The target was bacterial L-rhamnose mutarotase, and the binder was a nanobody, numbered sequentially along its chain.

Target sequence: MNRRFGQIIRLKPEGADAYIRYHSAVWKDVLDTIKQCHITNYSIYHKDNILFAYFEYAGNDFEGDMDKMAADPETQKWWAVVKPLMEPIETRNANEFWADMEEIFHLD

Starting nanobody: QVQLVESGGGLVQAGGTLKLSCAASGSIEDFNILAWYRQAPGKQRELVASIVLDDLTFYADSVKGRFTISKDNAENTLYLRMNSLKPEDTAVYYCKAHIQERGESYDYWGQGTQVTVSS

Predicted complex (target, then binder):
Amino acid sequence: MNRRFGQIIRLKPEGADAYIRYHSAVWKDVLDTIKQCHITNYSIYHKDNILFAYFEYAGNDFEGDMDKMAADPETQKWWAVVKPLMEPIETRNANEFWADMEEIFHLD
Amino acid sequence: QVQLVESGGGLVQAGGTLKLSCAASGSIEDFNILAWYRQAPGKQRELVASIVLDDLTFYADSVKGRFTISKDNAENTLYLRMNSLKPEDTAVYYCKAHIQERGESYDYWGQGTQVTVSS
Repeated sequence: MNRRFGQIIRLKPEGADAYIRYHSAVWKDVLDTIKQCHITNYSIYHKDNILFAYFEYAGNDFEGDMDKMAADPETQKWWAVVKPLMEPIETRNANEFWADMEEIFHLD
Repeated sequence: QVQLVESGGGLVQAGGTLKLSCAASGSIEDFNILAWYRQAPGKQRELVASIVLDDLTFYADSVKGRFTISKDNAENTLYLRMNSLKPEDTAVYYCKAHIQERGESYDYWGQGTQVTVSS
């Protein structure tokens, strides 16, 4: 059974248009790394400079796969472009960039 | 610590042109986002235009086609060229710079320059 993740973050007004434009053509090596880390059904939604992301994890070692993603040089370059455009929310847990959301309903 | 100083504001008649400058005390090339904001009396500060890296520019609908944002890395200066000015463009204009280094984010704001457009 895949683990489900819902995440939220804000966009800076001055970077929001750029963020959306960059996501119309995400770099192939970044997409490949996401897939190699067993992330599927990954969607990012935008409204009013709020981002909501949903994805599923189909692997056996989530922490190990996230460490692998963070070590990838192309992913690091991609994050250097897009992370400055975002604004973490104040109520996030420690060490979060995107804030994890509690799942309150699920239907198979 | 980076300081930003705006200049070039003033009084101009409707239809006129102004060019605002924002001089930075450090290298402007290193900033992830450079932006102009404005604030009219009694209103919230609003984004006017931005540059992300040396790549993408954004303009608010109210200024698109009339204003041009640009930068000169050698002079460490951000510009806003304002054409076809209208009375509703009257505001204090602020430059903003954002940089992320080693996982830390820094925002810098200038003190503002007054632009007044008479009818």

All structures and binding effects here came from model predictions, and experiments might show something different.

The first variant changed D to F at position 55, in the nanobody's CDR2, and was expected to be a much weaker binder than its parent, the starting design. D55 had formed a hydrogen bond with the target's Y22. A phenyl ring cannot replace that bond, which may be why the variant had no reliable placement on the target.

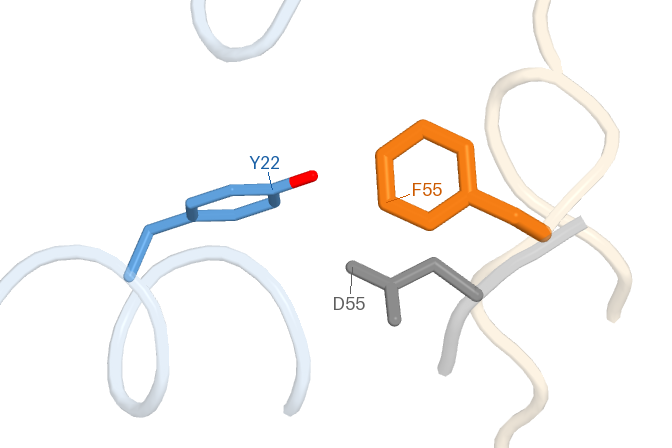
D to F at position 55 near Y22, with the old side chain gray, the new one orange and target residues blue. Only one of the repeated predictions is pictured each time, with dashes for its possible hydrogen bonds; a bond that most other predictions lack is treated as absent in the text.

Combining S to R at position 50, in CDR2, with H to V at position 98, in CDR3, gave what was expected to be a far weaker binder. S50 had rested against the target's E14 and hydrogen-bonded to its backbone, while H98 touched the target's K12. The modelled complex became uncertain. Arginine may have been too long for the serine's space, though the two mutations were not separated.

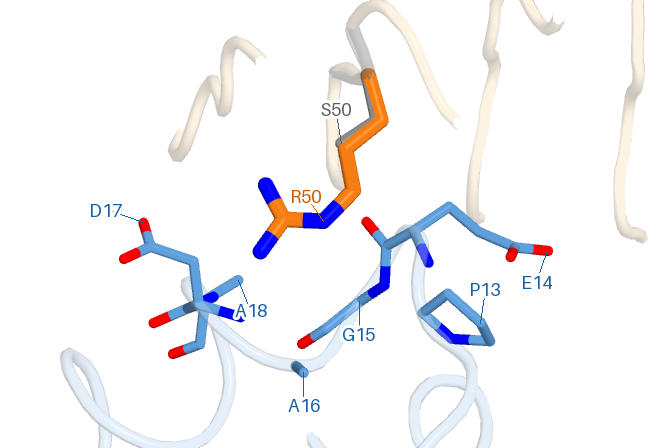
S to R at position 50, laid onto the parent's pose, with target residues P13 through A18.

With K to R at position 96, in CDR3, the nanobody was expected to bind much more weakly. K96 had made a salt bridge with the target's E14. Arginine kept the positive charge, yet no dependable binding mode emerged, suggesting that the size and shape of the charged group also mattered.

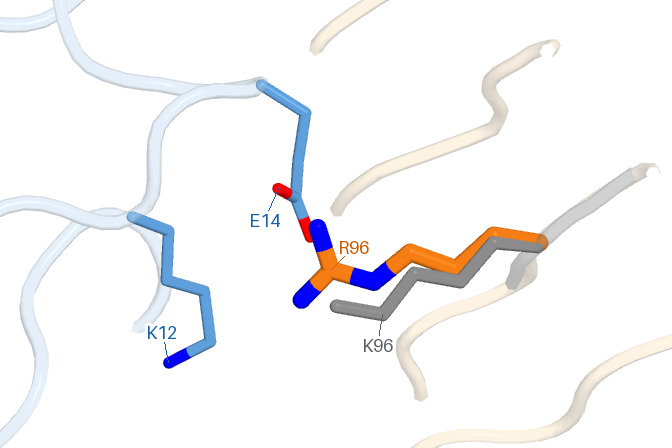
K to R at position 96, overlaid on the parent's pose, with the target's K12 and E14.

The mutation Q to F at position 100, in CDR3, produced an expected weaker binder. Glutamine had touched the target's P84, and the ring also reached K83 and F97. Elsewhere, the binder's F58 met the target's A18, its H98 hydrogen-bonded to the P84 backbone, and its D107 formed a salt bridge with K12. However, the backbone hydrogen bond from the binder's T57 to the target's R21 disappeared. That loss may have counted, but the contacts did not clearly explain the result.

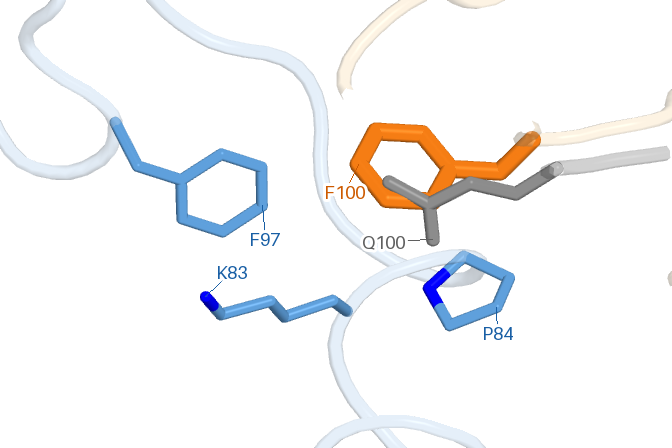
Q to F at position 100, with the target's K83, P84 and F97.

Next came L to Q at position 53, in CDR2, expected to make a much weaker binder. L53 had leaned on V81 in a target helix, a pairing of nonpolar side chains. A polar amide probably suited that spot poorly, and the variant could not be positioned with confidence.

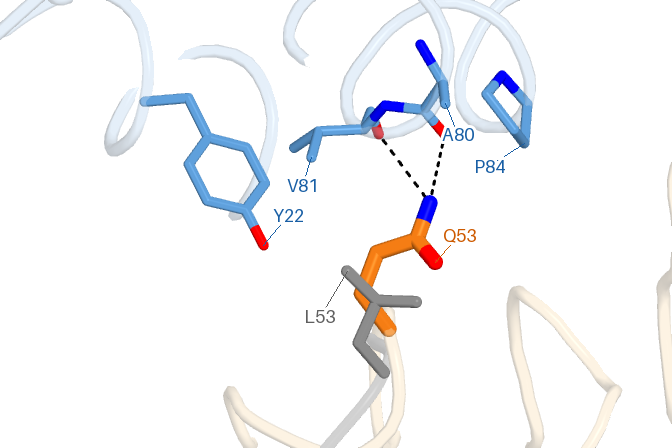
L to Q at position 53, with the target's Y22, A80, V81 and P84.

A variant carrying F to L at position 58, in CDR2, and K to H at position 96 was likewise expected to be a far weaker binder. In the parent, F58 lay against the target's D17 and K96 paired with E14. Histidine is shorter than lysine and mostly uncharged, so a lost salt bridge could explain the unsettled complex, although leucine may have contributed.

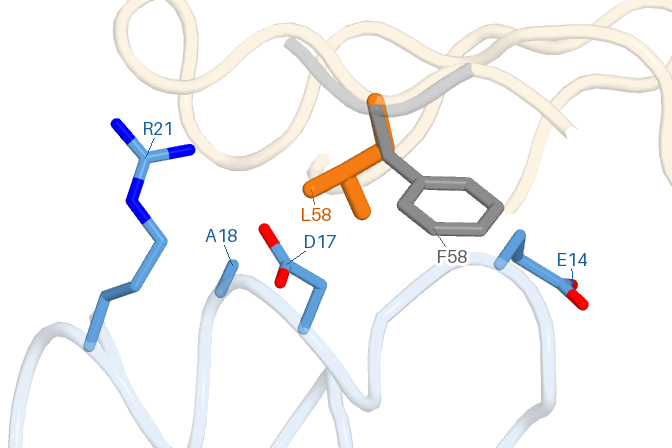
F to L at position 58, laid onto the parent's pose, with the target's E14, D17, A18 and R21.

Changing I to H at position 33, in CDR1, was expected to weaken binding greatly. I33 had nestled against the target's E14 and L85. A flat, polar ring was plausibly a poor substitute for a branched hydrocarbon beside leucine, and no trustworthy arrangement of the partners was found.

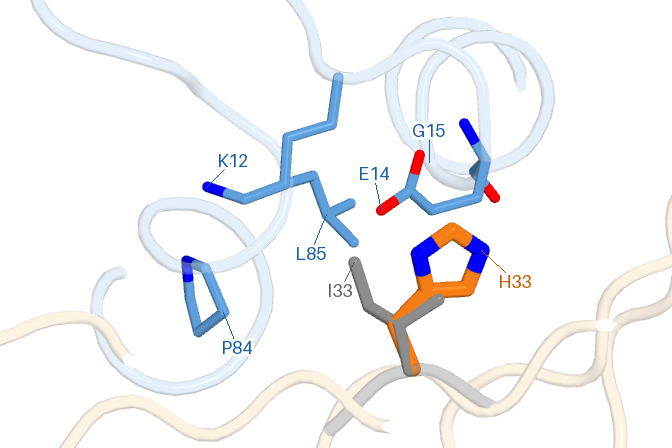
I to H at position 33, overlaid on the parent's pose, with the target's K12, E14, G15, P84 and L85.

The pair A to L at position 35, in CDR1, and S to I at position 50 also yielded an expected much weaker binder. A35 had only grazed the target's E14, while S50 hydrogen-bonded to that residue's backbone. Both mutations added bulk around the same glutamate, and isoleucine had no hydroxyl to offer. Either crowding or the missing bond could account for the uncertain docking.

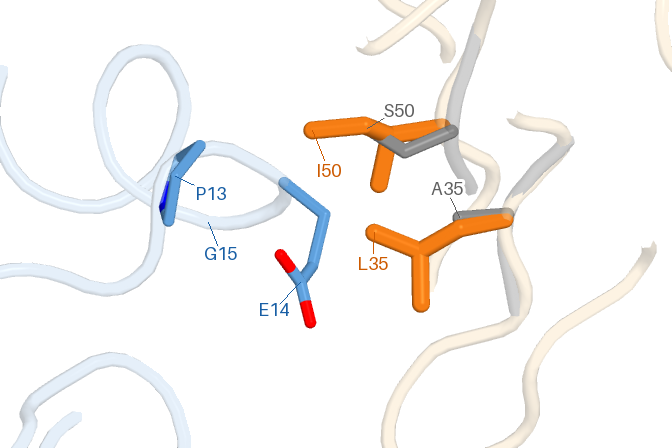
S to I at position 50 and A to L at position 35, laid onto the parent's pose, with the target's P13, E14 and G15.

With D to V at position 55, the expectation was a far weaker binder, and the pose was unreliable. Valine is much smaller than the phenylalanine tried earlier but equally unable to hydrogen-bond to the target's Y22. This pointed to the loss of aspartate's polar group more than to size.

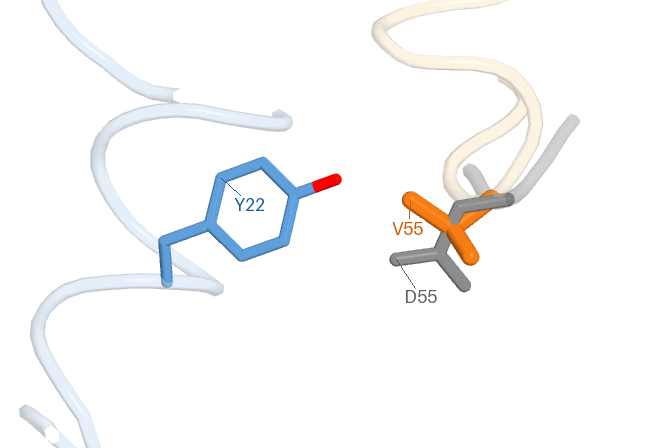
D to V at position 55, overlaid on the parent's pose, with the target's Y22.

Another variant joined T to I at position 57, in CDR2, with K to E at position 96, and was expected to be a much weaker binder. T57 had bonded to the target's R21 through its backbone, which isoleucine could in principle still do. The charge reversal at 96 was the likelier reason that no clear complex emerged, since it replaced the salt bridge partner of the target's E14 with another acid.

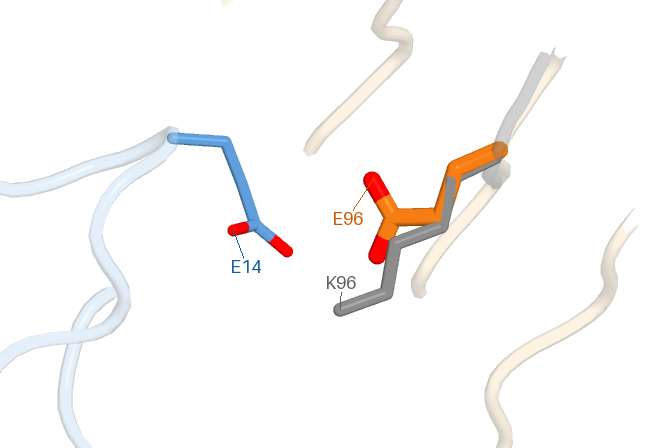
K to E at position 96, laid onto the parent's pose, with the target's E14.

Making V to R at position 52, in CDR2, together with T to D at position 57 led to an expected far weaker binder. V52 had sat against the target's A18 and L85, a nonpolar patch that would probably accommodate a long, charged residue badly. With the pose in doubt, neither the fate of the backbone bond from 57 to the target's R21 nor each mutation's share could be judged.

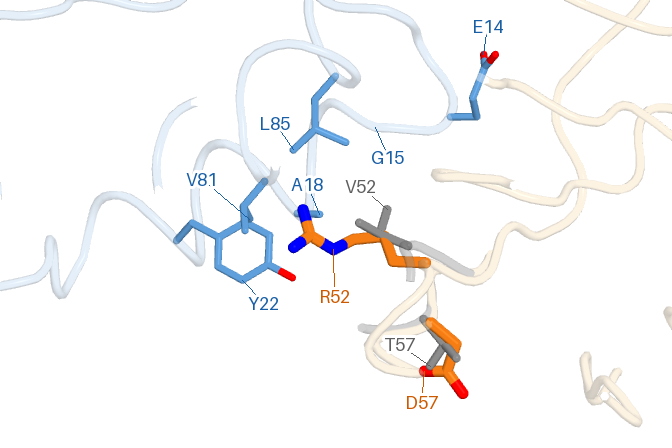
V to R at position 52 and T to D at position 57, overlaid on the parent's pose, with the target's E14, G15, A18, Y22, V81 and L85.

The single mutation F to S at position 58 was expected to give a stronger binder. Phenylalanine had merely rested against the target's D17, whereas serine kept that contact and added a hydrogen bond. A small hydroxyl was plausibly a better neighbor for a carboxylate than a nonpolar ring had been. This variant became the parent.

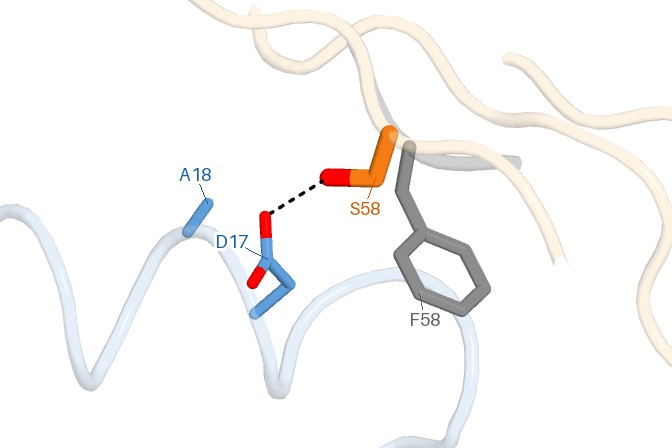
F to S at position 58, with the target's D17 and A18.

On that background, V to Y at position 52 was expected to make a much weaker binder. Valine's contacts with the target's A18 and L85 gave way to an ill-defined complex. Taken with the earlier arginine variant, this suggested that the patch had room for only a compact side chain.

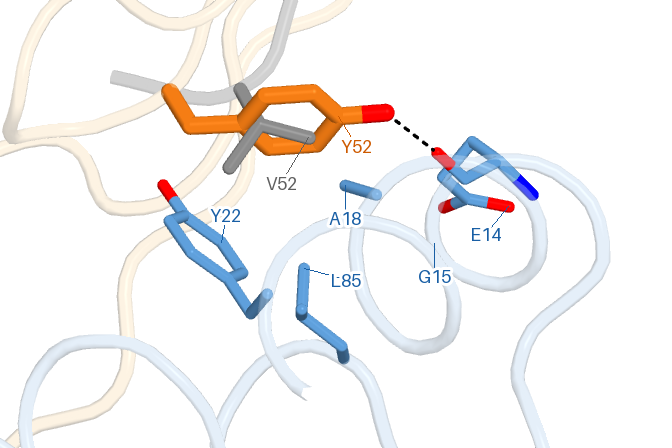
V to Y at position 52, with the target's E14, G15, A18, Y22 and L85.

For D to P at position 55, a weaker binder was expected. The hydrogen bond to the target's Y22 vanished, and proline made no lasting contact in its place. The binder's framework residue Y37 also stopped pressing against the target's E14. The setback was milder than with phenylalanine or valine, but again fitted a need for a hydrogen-bonding group here.

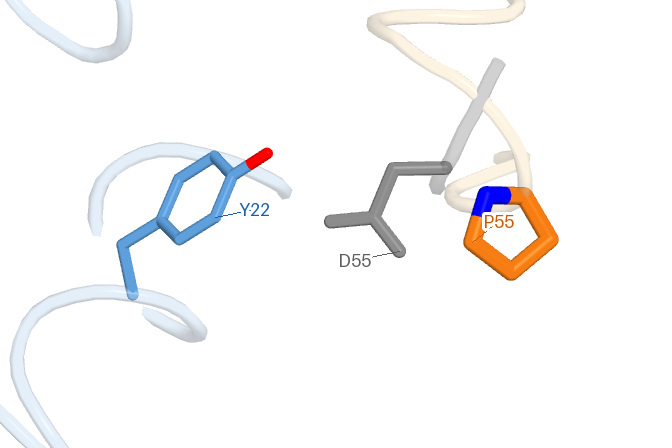
D to P at position 55, with the target's Y22.

Two CDR3 mutations, H to L at position 98 and Q to Y at position 100, together gave an expected stronger binder. Leucine kept histidine's contact with the target's K12, and tyrosine extended glutamine's contact with P84 to include K83. The binder's S105 gained a hydrogen bond to K12, while its Y37 lost its close fit against E14 but stayed hydrogen-bonded. Leucine and tyrosine may have suited the hydrocarbon parts of those lysines and the proline. Since phenylalanine alone at 100 had fared worse, a ring there was no guarantee, and neither mutation could take sole credit. Both were carried into the new parent.

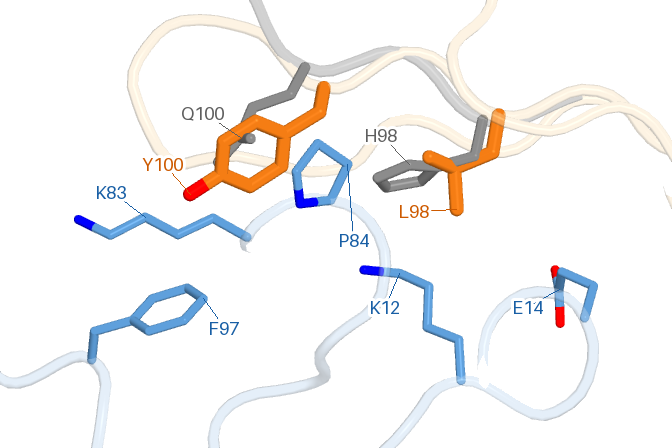
Q to Y at position 100 and H to L at position 98, with the target's K12, E14, K83, P84 and F97.

Changing Y to K at position 100 was expected to leave a far weaker binder. Tyrosine had covered the target's K83 and P84, but lysine found no stable contact, perhaps because K83 repelled it. The binder's S105 also lost its bond to the target's K12, and the renewed fit of Y37 against E14 evidently did not compensate.

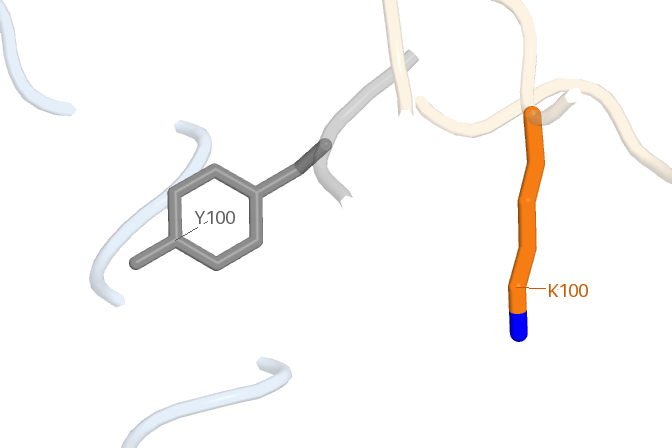
Y to K at position 100, with the old binder laid onto the new pose and no target residue close enough to draw.

A much weaker binder was also expected from N to Y at position 32, in CDR1, combined with S to L at position 58. N32 had touched the target's P84, where tyrosine may have been too bulky, and leucine could not keep serine's hydrogen bond to the target's D17. The variant lacked a credible pose, and either mutation could have been responsible.

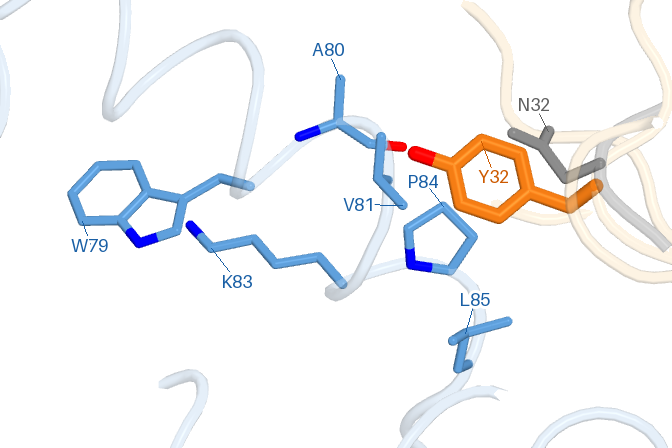
N to Y at position 32, overlaid on the parent's pose, with the target's W79, A80, V81, K83, P84 and L85.

With S to D at position 50 and Y to H at position 100, the nanobody was expected to be a far weaker binder, and its placement was doubtful. Aspartate put a negative charge where serine had bonded to the backbone of the target's acidic E14, while histidine offered K83 and P84 a smaller ring than tyrosine. Both were plausible costs, though neither was isolated.

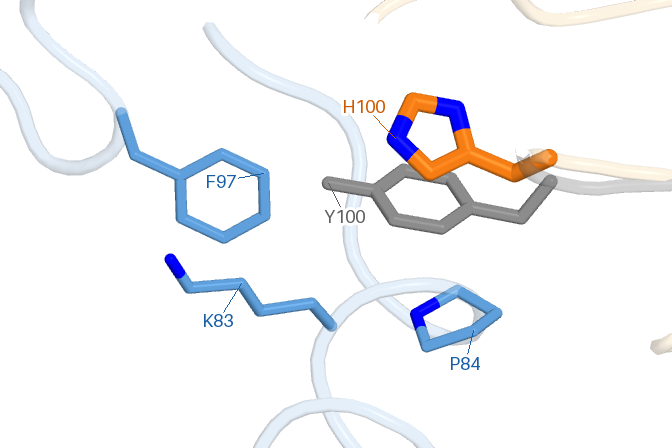
Y to H at position 100, laid onto the parent's pose, with the target's K83, P84 and F97.

Pairing N to G at position 32 with Y to R at position 100 produced an expected much weaker binder. Glycine gave up asparagine's contact with the target's P84, and arginine still touched P84 but no longer K83. The binder's Y37 again settled against the target's E14. Thinner coverage of the K83 and P84 patch, with a positive charge nearby, may explain the decline.

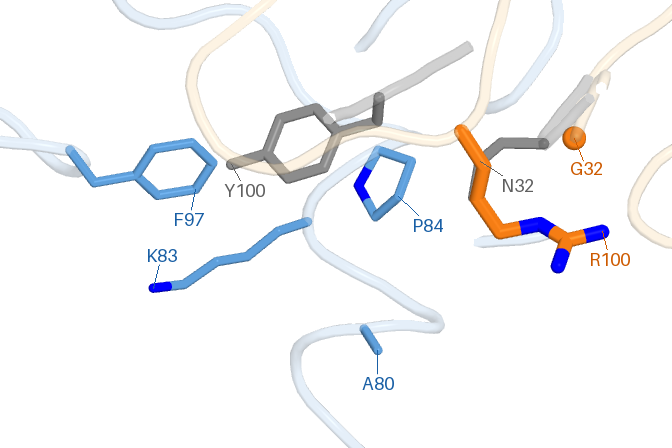
Y to R at position 100 and N to G at position 32, with the target's A80, K83, P84 and F97.

The best design overall carried F to S at position 58, H to L at position 98 and Q to Y at position 100. It had a confidently modelled interface and was expected to be a much stronger binder than the starting nanobody.

Final sequence: QVQLVESGGGLVQAGGTLKLSCAASGSIEDFNILAWYRQAPGKQRELVASIVLDDLTSYADSVKGRFTISKDNAENTLYLRMNSLKPEDTAVYYCKALIYERGESYDYWGQGTQVTVSS

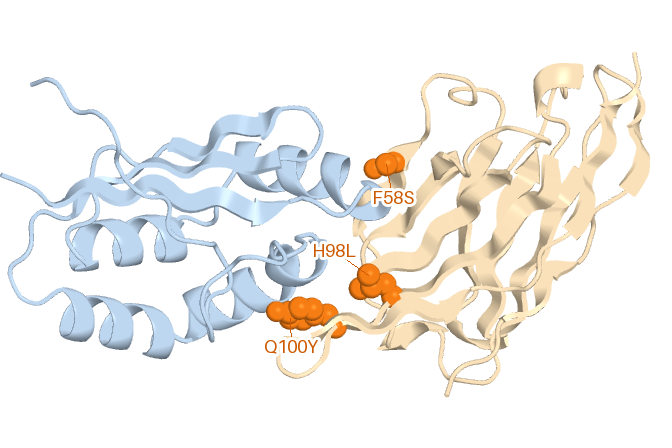
The whole final complex, with the target pale blue, the binder pale orange and side chains that differ from the start as orange spheres.

The predictions favored a binder that surrounded the target's E14 with a lysine at 96 for the salt bridge, a small serine at 50 for the backbone bond, and Y37 for a further hydrogen bond. Along the same target helix, they favored polar partners: serine at 58 for D17 and aspartate at 55 for Y22, with the T57 backbone bonded to R21. The target's nonpolar A18, V81 and L85 were matched by the binder's aliphatic I33, V52, L53 and L56. At the target's K12, K83 and P84, the preferred combination was leucine at 98 with tyrosine at 100, supported by N32 and S105.

The predictions argued against replacing K96, even with arginine, and against nonpolar residues at 55, polar ones at 33 or 53, bulk at 52 and positive charge at 100. Larger or charged residues at 50 also looked unfavorable, though they were only tried alongside other mutations.